Engineer: What surface of the target does the binder cover?

Analyst: A largely helical patch of leucines and isoleucine, bordered by acidic side chains, on the N-terminal domain-containing protein of the MgtE magnesium transporter from Brachyspira. No binder here has been made or tested, and all structures and outcomes are computed.

Engineer: The target sequence is MLKELLLPEIEDLIEQNQWEDISEILSLWQEAETADLITSIKKNEDKINIFKTLPKEYSIKVFPELVSIDQEHIIESMTDDEKKRIT

The starting binder, a nanobody numbered sequentially along its chain, is EVQLVESGGGLVQPGGSLRLSCAASGGTFSKSMMGWFRQAPGKEREFVAAIAIRIRITAYADSVKGRFTISADNSKNTAYLQMNSLKPEDTAVYYCAKFRPGGDLDWGQGTLVTVSS

Here is the predicted structure of the unmutated complex.
């Protein structure tokens, strides 16, 4: 619901590299809705930037809601220490 | 404790306008996302509009887009819903909401809007 209404605004923020503004909005959503938004983002680099900018405790709850391919791309972008926080 | 108090509801004729107010207390207003929801008799509560206050990004349900405008005044800790071109199907109890981290909502008590001849 919020994903469909706000996706154009989120895409504008992505183009402006306003990752902290995106994180402020998304951290107020249920984790499944944020995962659904990430599914809709076209570039893997943008998915990774969004995920890594989320508050850590929120992102731990978002990760299991992501589709498998997005989980894989995000994991591949991470250090071993970052991976431990999610798993 | 967050408290939300709606006001401005009432009886209005089709084509008329109303402005709803939601005064917020307790918690931080400027980094909040605030919204309006409505519930018609016998129906589920539905989303109407939301605003991310600091960054001034807004969202609207398709059924109200172009007719309703959400806004906020940080100096008064108040969100507003300007409702223009009102229709009988806009008749509902309107609830102010504040988004909490992780997607829970704080709710106001509601204000009744009746659009009828």
């Amino acid at each position: 619901m919020l994903k469909e209404l706000l996706l154009p605004e989120i895409e504008d923020l992505i183009e402006q590299n306003q990752w902290e503004d995106i994180s402020e909005i998304l951290s107020l959503w249920q984790e499944a809705e944020t995962a659904d938004l990430i599914t809709s983002i076209k570039k893997n680099e943008d998915k990774i930037n969004i995920f890594k900018t989320l508050p850590k405790e929120y992102s731990i709850k978002v990760f299991p809601e992501l589709v498998s391919i997005d989980q894989e791309h995000i994991i591949e972008s991470m250090t071993d220490d970052e991976k431990k926080r999610i798993t | 404790e967050v408290q939300l108090v709606e006001s401005g509801g009432g009886l209005v004729q089709p084509g008329g306008s109303l402005r709803l107010s939601c005064a917020a207390s307790g918690g931080t207003f400027s980094k909040s996302m605030m919204g309006w929801f409505r519930q018609a008799p016998g129906k589920e509560r539905e989303f109407v509009a939301a605003i991310a206050i600091r960054i001034r990004i807004t969202a609207y349900a398709d059924s109200v887009k172009g007719r309703f405008t959400i806004s906020a005044d940080n100096s008064k800790n108040t969100a507003y819903l300007q409702m223009n071109s009102l229709k009988p199907e806009d008749t509902a109890v309107y609830y102010c909401a504040k988004f909490r981290p992780g997607g829970d909502l704080d709710w106001g008590q509601g204000t009744l809007v009746t659009v009828s001849s």

How do they meet?

Analyst: The binder's framework Phe47 rests against target Met1 and Leu5. Its CDR2 loop spans target Leu6, Glu9, Leu13 and Ile25, with Arg54 forming salt bridges to target Asp21 and Glu24. Its CDR3 loop covers target Leu2 and Leu28 and makes backbone hydrogen bonds with Ser27 and Leu28.

Engineer: Each step mutates the binder's current lead, the best design so far. Briefly, what does valine in place of Ala52 do to binding?

Analyst: It is predicted to impair it. In CDR2, alanine only grazes target Ile25, while valine presses against it, and binder Met33 gains contact with target Leu28. The added contacts don't explain the loss.

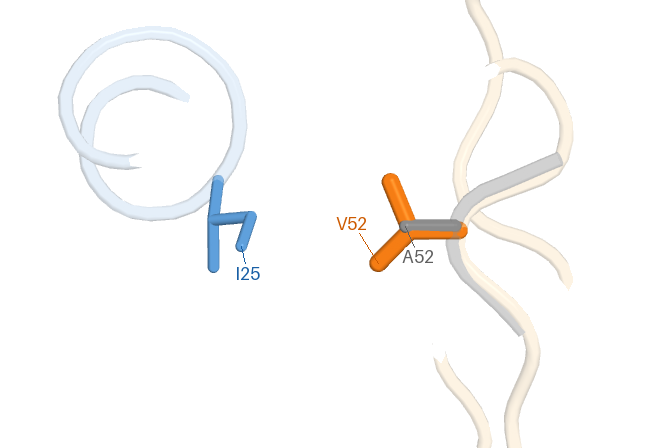
Valine in place of Ala52 beside target Ile25, with the old side chain gray, the new one orange and target residues blue. Throughout, dashed lines are the polar contacts of just the one model drawn; some don't hold up in repeat predictions, and the text doesn't count them.

Engineer: Does methionine in place of Ala59 reduce the binder's hold?

Analyst: Yes, the predicted hold is greatly reduced. This CDR2 alanine sits against target Leu6, and with methionine no reliable binding arrangement emerges. The space probably suits only a small side chain.

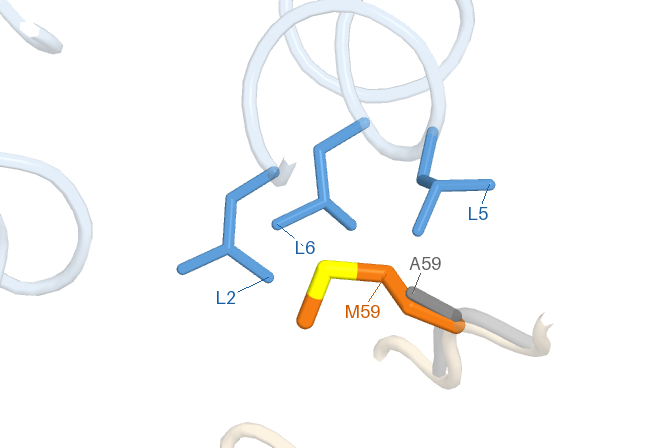
Methionine in place of Ala59, overlaid on the earlier pose, with target Leu2, Leu5 and Leu6.

Engineer: Is arginine in place of Pro101 a neutral change?

Analyst: No, it is computed to be detrimental. The CDR3 proline lies against target Leu28, and the variant's placement is uncertain. Proline restricts the backbone and offers a compact nonpolar surface, and the loop may depend on both.

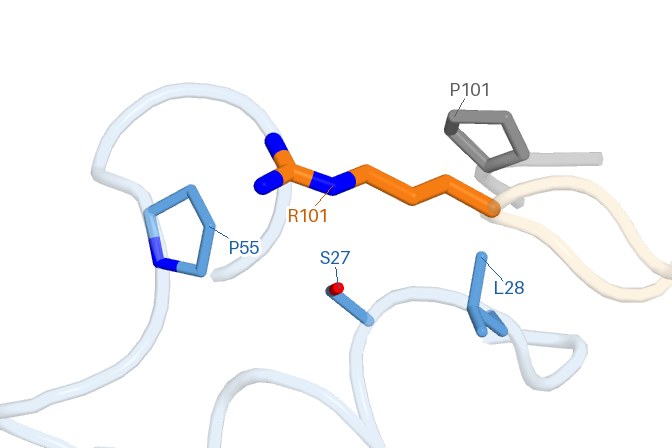
Arginine in place of Pro101, overlaid on the earlier pose, with target Ser27, Leu28 and Pro55.

Engineer: True or false: with lysine in place of Gly102, the binder holds less tightly than the current lead.

Analyst: True, as modelled. This CDR3 glycine hydrogen-bonds backbone to backbone with target Ser27, whereas the lysine variant has no dependable fit. A side chain may hinder that close approach.

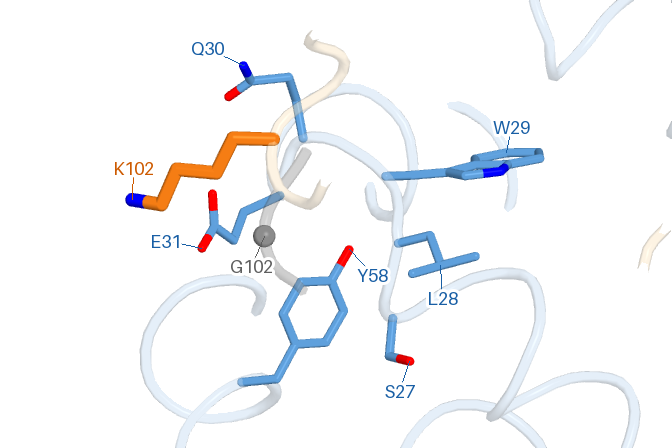
Lysine in place of Gly102, with target Ser27 through Glu31 and Tyr58.

Engineer: Is aspartate in place of Gly102 an upgrade?

Analyst: No, a large predicted downgrade. Glycine's bond to target Ser27 again gives way to an uncertain arrangement. Since both charges lose, glycine's size or flexibility likely matters, and repulsion from target Glu31 could add to aspartate's cost.

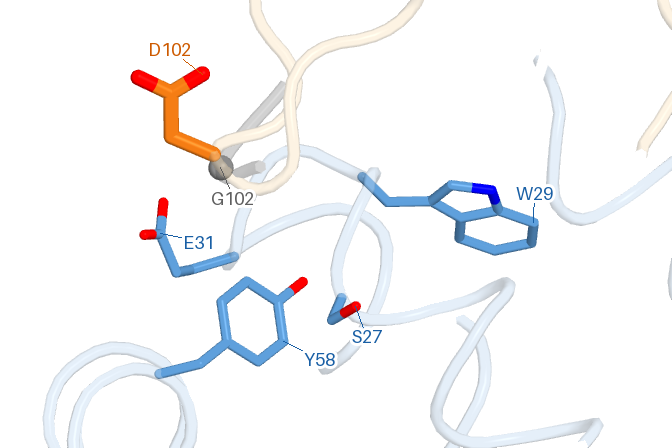
Aspartate in place of Gly102, overlaid on the earlier pose, with target Ser27, Trp29, Glu31 and Tyr58.

Engineer: With arginine in place of Lys31, is binding tightened or loosened?

Analyst: Tightened, by the look of the prediction. The CDR1 lysine only brushes target Glu24 and Leu28, while arginine lies along Glu24 and forms a salt bridge with it. The charge is unchanged, so arginine's reach and broad hydrogen-bonding tip probably make the difference. This becomes the current lead.

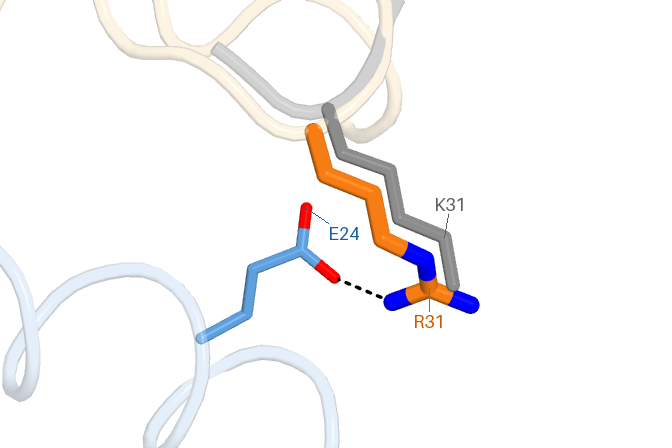
Arginine in place of Lys31, with target Glu24.

Engineer: With Arg31 now present, what does valine in place of Ala52 do?

Analyst: It impairs predicted binding again. Valine turns a faint touch on target Ile25 into full contact. Binder Arg54 settles against target Glu24, but binder Arg31 and Ile55 lose their close fit there. The extra bulk may disturb its neighbours, though those losses don't account for the earlier result.

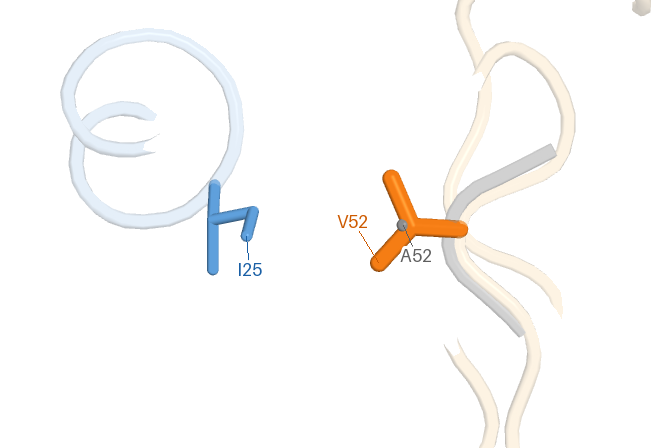
Valine in place of Ala52 in the Arg31 design, with target Ile25.

Engineer: Does serine in place of Gly103 weaken the hold?

Analyst: Yes, sharply, in the prediction. Serine keeps this CDR3 position's backbone bond to target Leu28 and adds a hydrogen bond to target Glu33. Binder Met33 gains target Leu2 and Leu28, while binder Ile55 loses target Glu24. Binder Gly102 trades its bond with target Ser27 for one with Gln30. These exchanges don't readily explain so large a drop.

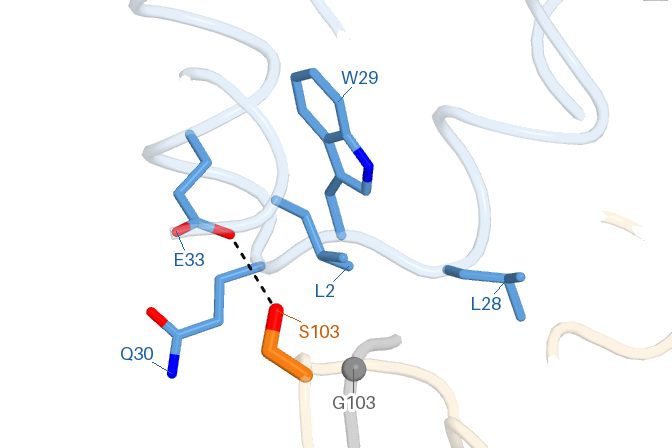
Serine in place of Gly103, with target Leu2, Leu28, Trp29, Gln30 and Glu33.

Engineer: Is threonine in place of Ile55 neutral for binding?

Analyst: No, it is expected to be detrimental. In the current lead, this CDR2 isoleucine touches target Asp21, Glu24 and Ile25. Threonine keeps only Asp21, although binder Ile57 picks up Ile25. A shorter, more polar side chain probably covers this spot less well.

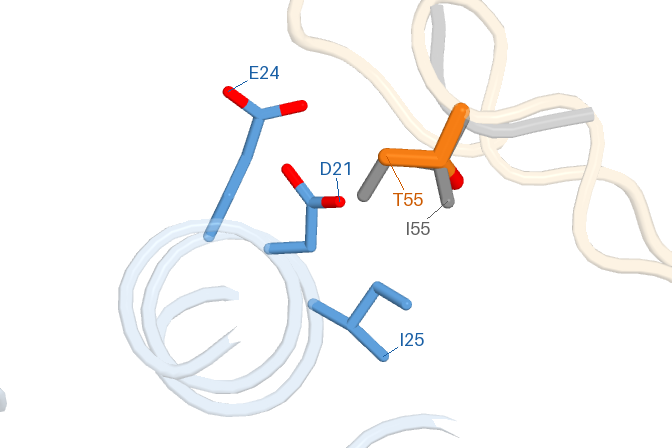
Threonine in place of Ile55, with target Asp21, Glu24 and Ile25.

Engineer: True or false: leucine in place of Ile55 binds less tightly than the current lead.

Analyst: False; it is predicted to bind more tightly. Leucine keeps target Asp21 and Ile25 but lets go of Glu24. Binder Met33 gains target Leu28, and binder Ile57 loses target Leu13. Leucine is similarly nonpolar but branches farther from the backbone, which may fit better. Leu55 joins Arg31 in the current lead.

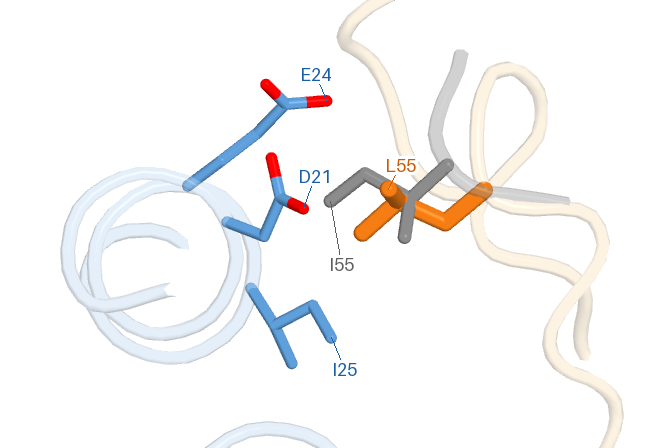
Leucine in place of Ile55, with target Asp21, Glu24 and Ile25.

Engineer: Is glycine in place of Leu55 an upgrade?

Analyst: No, the computed result is a severe downgrade. Glycine removes the side chain that meets target Asp21 and Ile25, and no convincing complex emerges. Lost nonpolar cover and a floppier loop are both plausible causes.

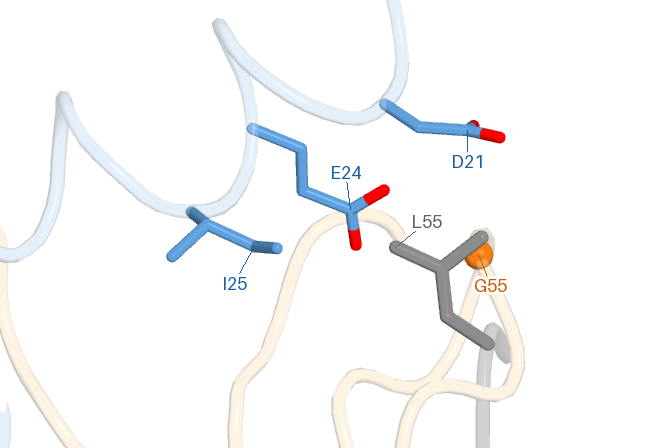
Glycine in place of Leu55, with target Asp21, Glu24 and Ile25.

Engineer: Does isoleucine in place of Gly103 tighten or loosen binding?

Analyst: It tightens it, as modelled. The position's backbone bond moves from target Leu28 to Gln30, and binder Arg100 takes up backbone bonding with Leu28. Binder Gly102 loses its bond to target Ser27. Binder Met33 shifts from target Leu28 to Leu2, and framework Phe37 reaches target Met1. Isoleucine seems to reseat CDR3 in a way serine does not, so the gain may be indirect. The current lead now includes Ile103.

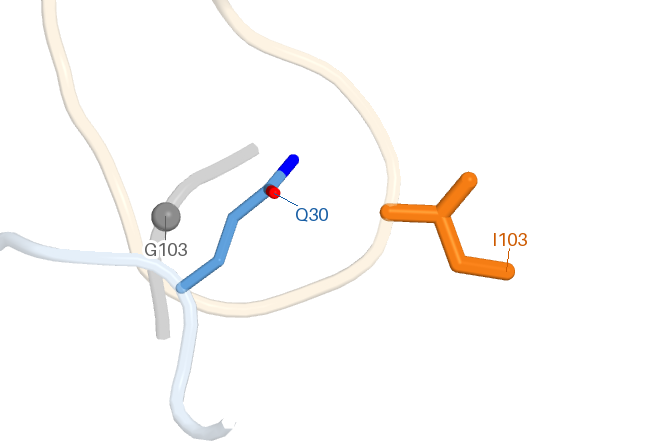
Isoleucine in place of Gly103, with the old binder overlaid on the new pose, beside target Gln30.

Engineer: Briefly, what about valine in place of Pro101?

Analyst: It greatly impairs predicted binding. Proline now contacts target Tyr58 as well as Leu28, and the valine variant cannot be placed reliably. Valine is nonpolar and similar in size, which suggests that proline's ring itself matters.

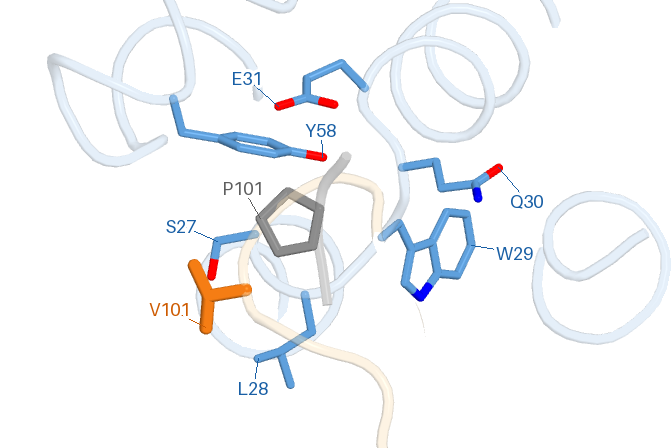
Valine in place of Pro101, overlaid on the earlier pose, with target Ser27 through Glu31 and Tyr58.

Engineer: Does valine in place of Arg31 reduce the hold?

Analyst: Yes, the computed hold falls steeply, and the arrangement becomes uncertain. Arginine lies against target Glu24 and pairs with its charge. Short, uncharged valine cannot make that salt bridge, which is the likely cost.

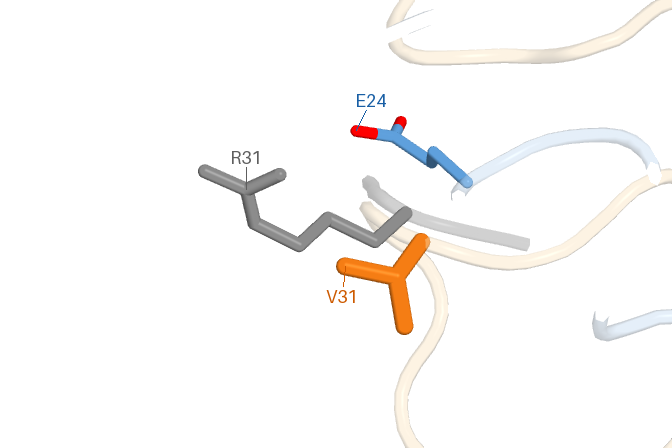
Valine in place of Arg31, overlaid on the earlier pose, with target Glu24.

Engineer: Is serine in place of Phe99 a neutral mutation?

Analyst: No, it is predicted to be strongly detrimental. The CDR3 phenylalanine rests against target Leu2, and serine yields no trustworthy placement. Exchanging a large ring for a small polar group probably leaves a hole in the nonpolar interface.

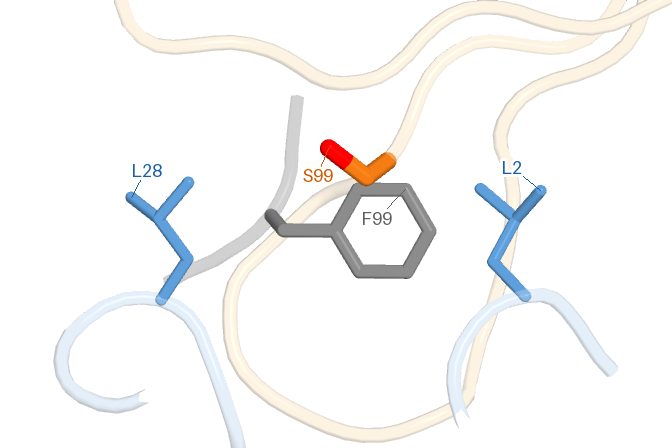
Serine in place of Phe99, with target Leu2 and Leu28.

Engineer: True or false: lysine in place of Leu55 binds less tightly than the current lead.

Analyst: True, far less tightly in the prediction. Leucine's contacts with target Asp21 and Ile25 give way to an unresolved fit. Although acidic residues are close, covering Ile25 with a nonpolar side chain appears to matter more here than matching their charge.

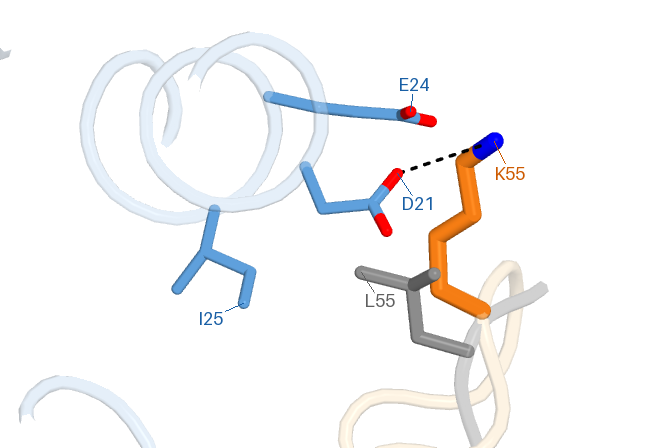
Lysine in place of Leu55, with target Asp21, Glu24 and Ile25.

Engineer: Is threonine in place of Pro101 an upgrade?

Analyst: No, a major predicted downgrade. Proline's contacts with target Leu28 and Tyr58 have no dependable counterpart in the variant. Charged, nonpolar and polar replacements all lose, consistent with the ring holding the loop in shape.

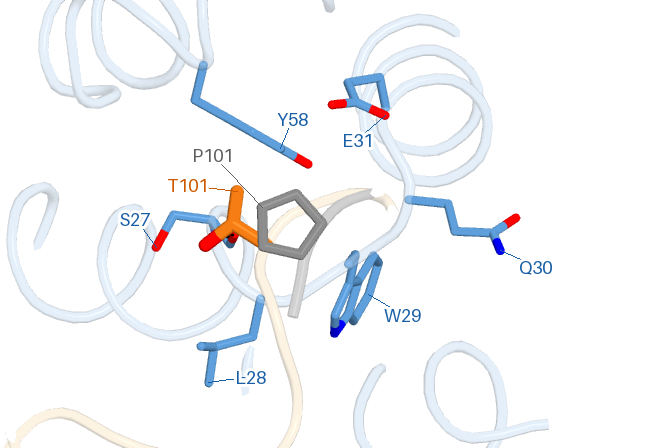
Threonine in place of Pro101, overlaid on the earlier pose, with target Ser27 through Glu31 and Tyr58.

Engineer: Which design is best overall?

Analyst: The one carrying Arg31, Leu55 and Ile103. It is predicted to bind far better than the start, with a confidently modelled interface. Its sequence is EVQLVESGGGLVQPGGSLRLSCAASGGTFSRSMMGWFRQAPGKEREFVAAIAIRLRITAYADSVKGRFTISADNSKNTAYLQMNSLKPEDTAVYYCAKFRPGIDLDWGQGTLVTVSS

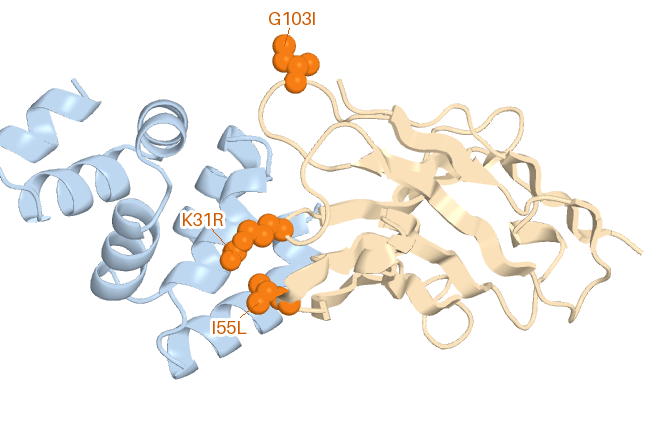
The final complex, with the target pale blue, the binder pale orange and side chains that differ from the start as orange spheres.

Engineer: What does this target want from a binder?

Analyst: The predictions favor nonpolar cover for its nonpolar patch: binder Phe99 on target Leu2, Leu55 on target Ile25, and Pro101 on target Leu28 and Tyr58. Binder Met33, Phe37 and Phe47 add cover around target Met1, Leu2 and Leu5, though none is varied here.

At the acidic border, they favor arginine at binder position 31 against target Glu24, alongside the unvaried Arg54, which pairs with target Asp21 and Glu24. In CDR3, they favor proline, glycine and isoleucine at positions 101 to 103, with the loop's backbone bonding to target Leu28, Gln30 and Glu31.

They argue against enlarging binder Ala52 or Ala59, replacing Pro101, charging position 102, or putting serine at 99 or 103. They also disfavor valine at 31 and a small or charged residue at 55. Extra contacts alone do not ensure better predicted binding.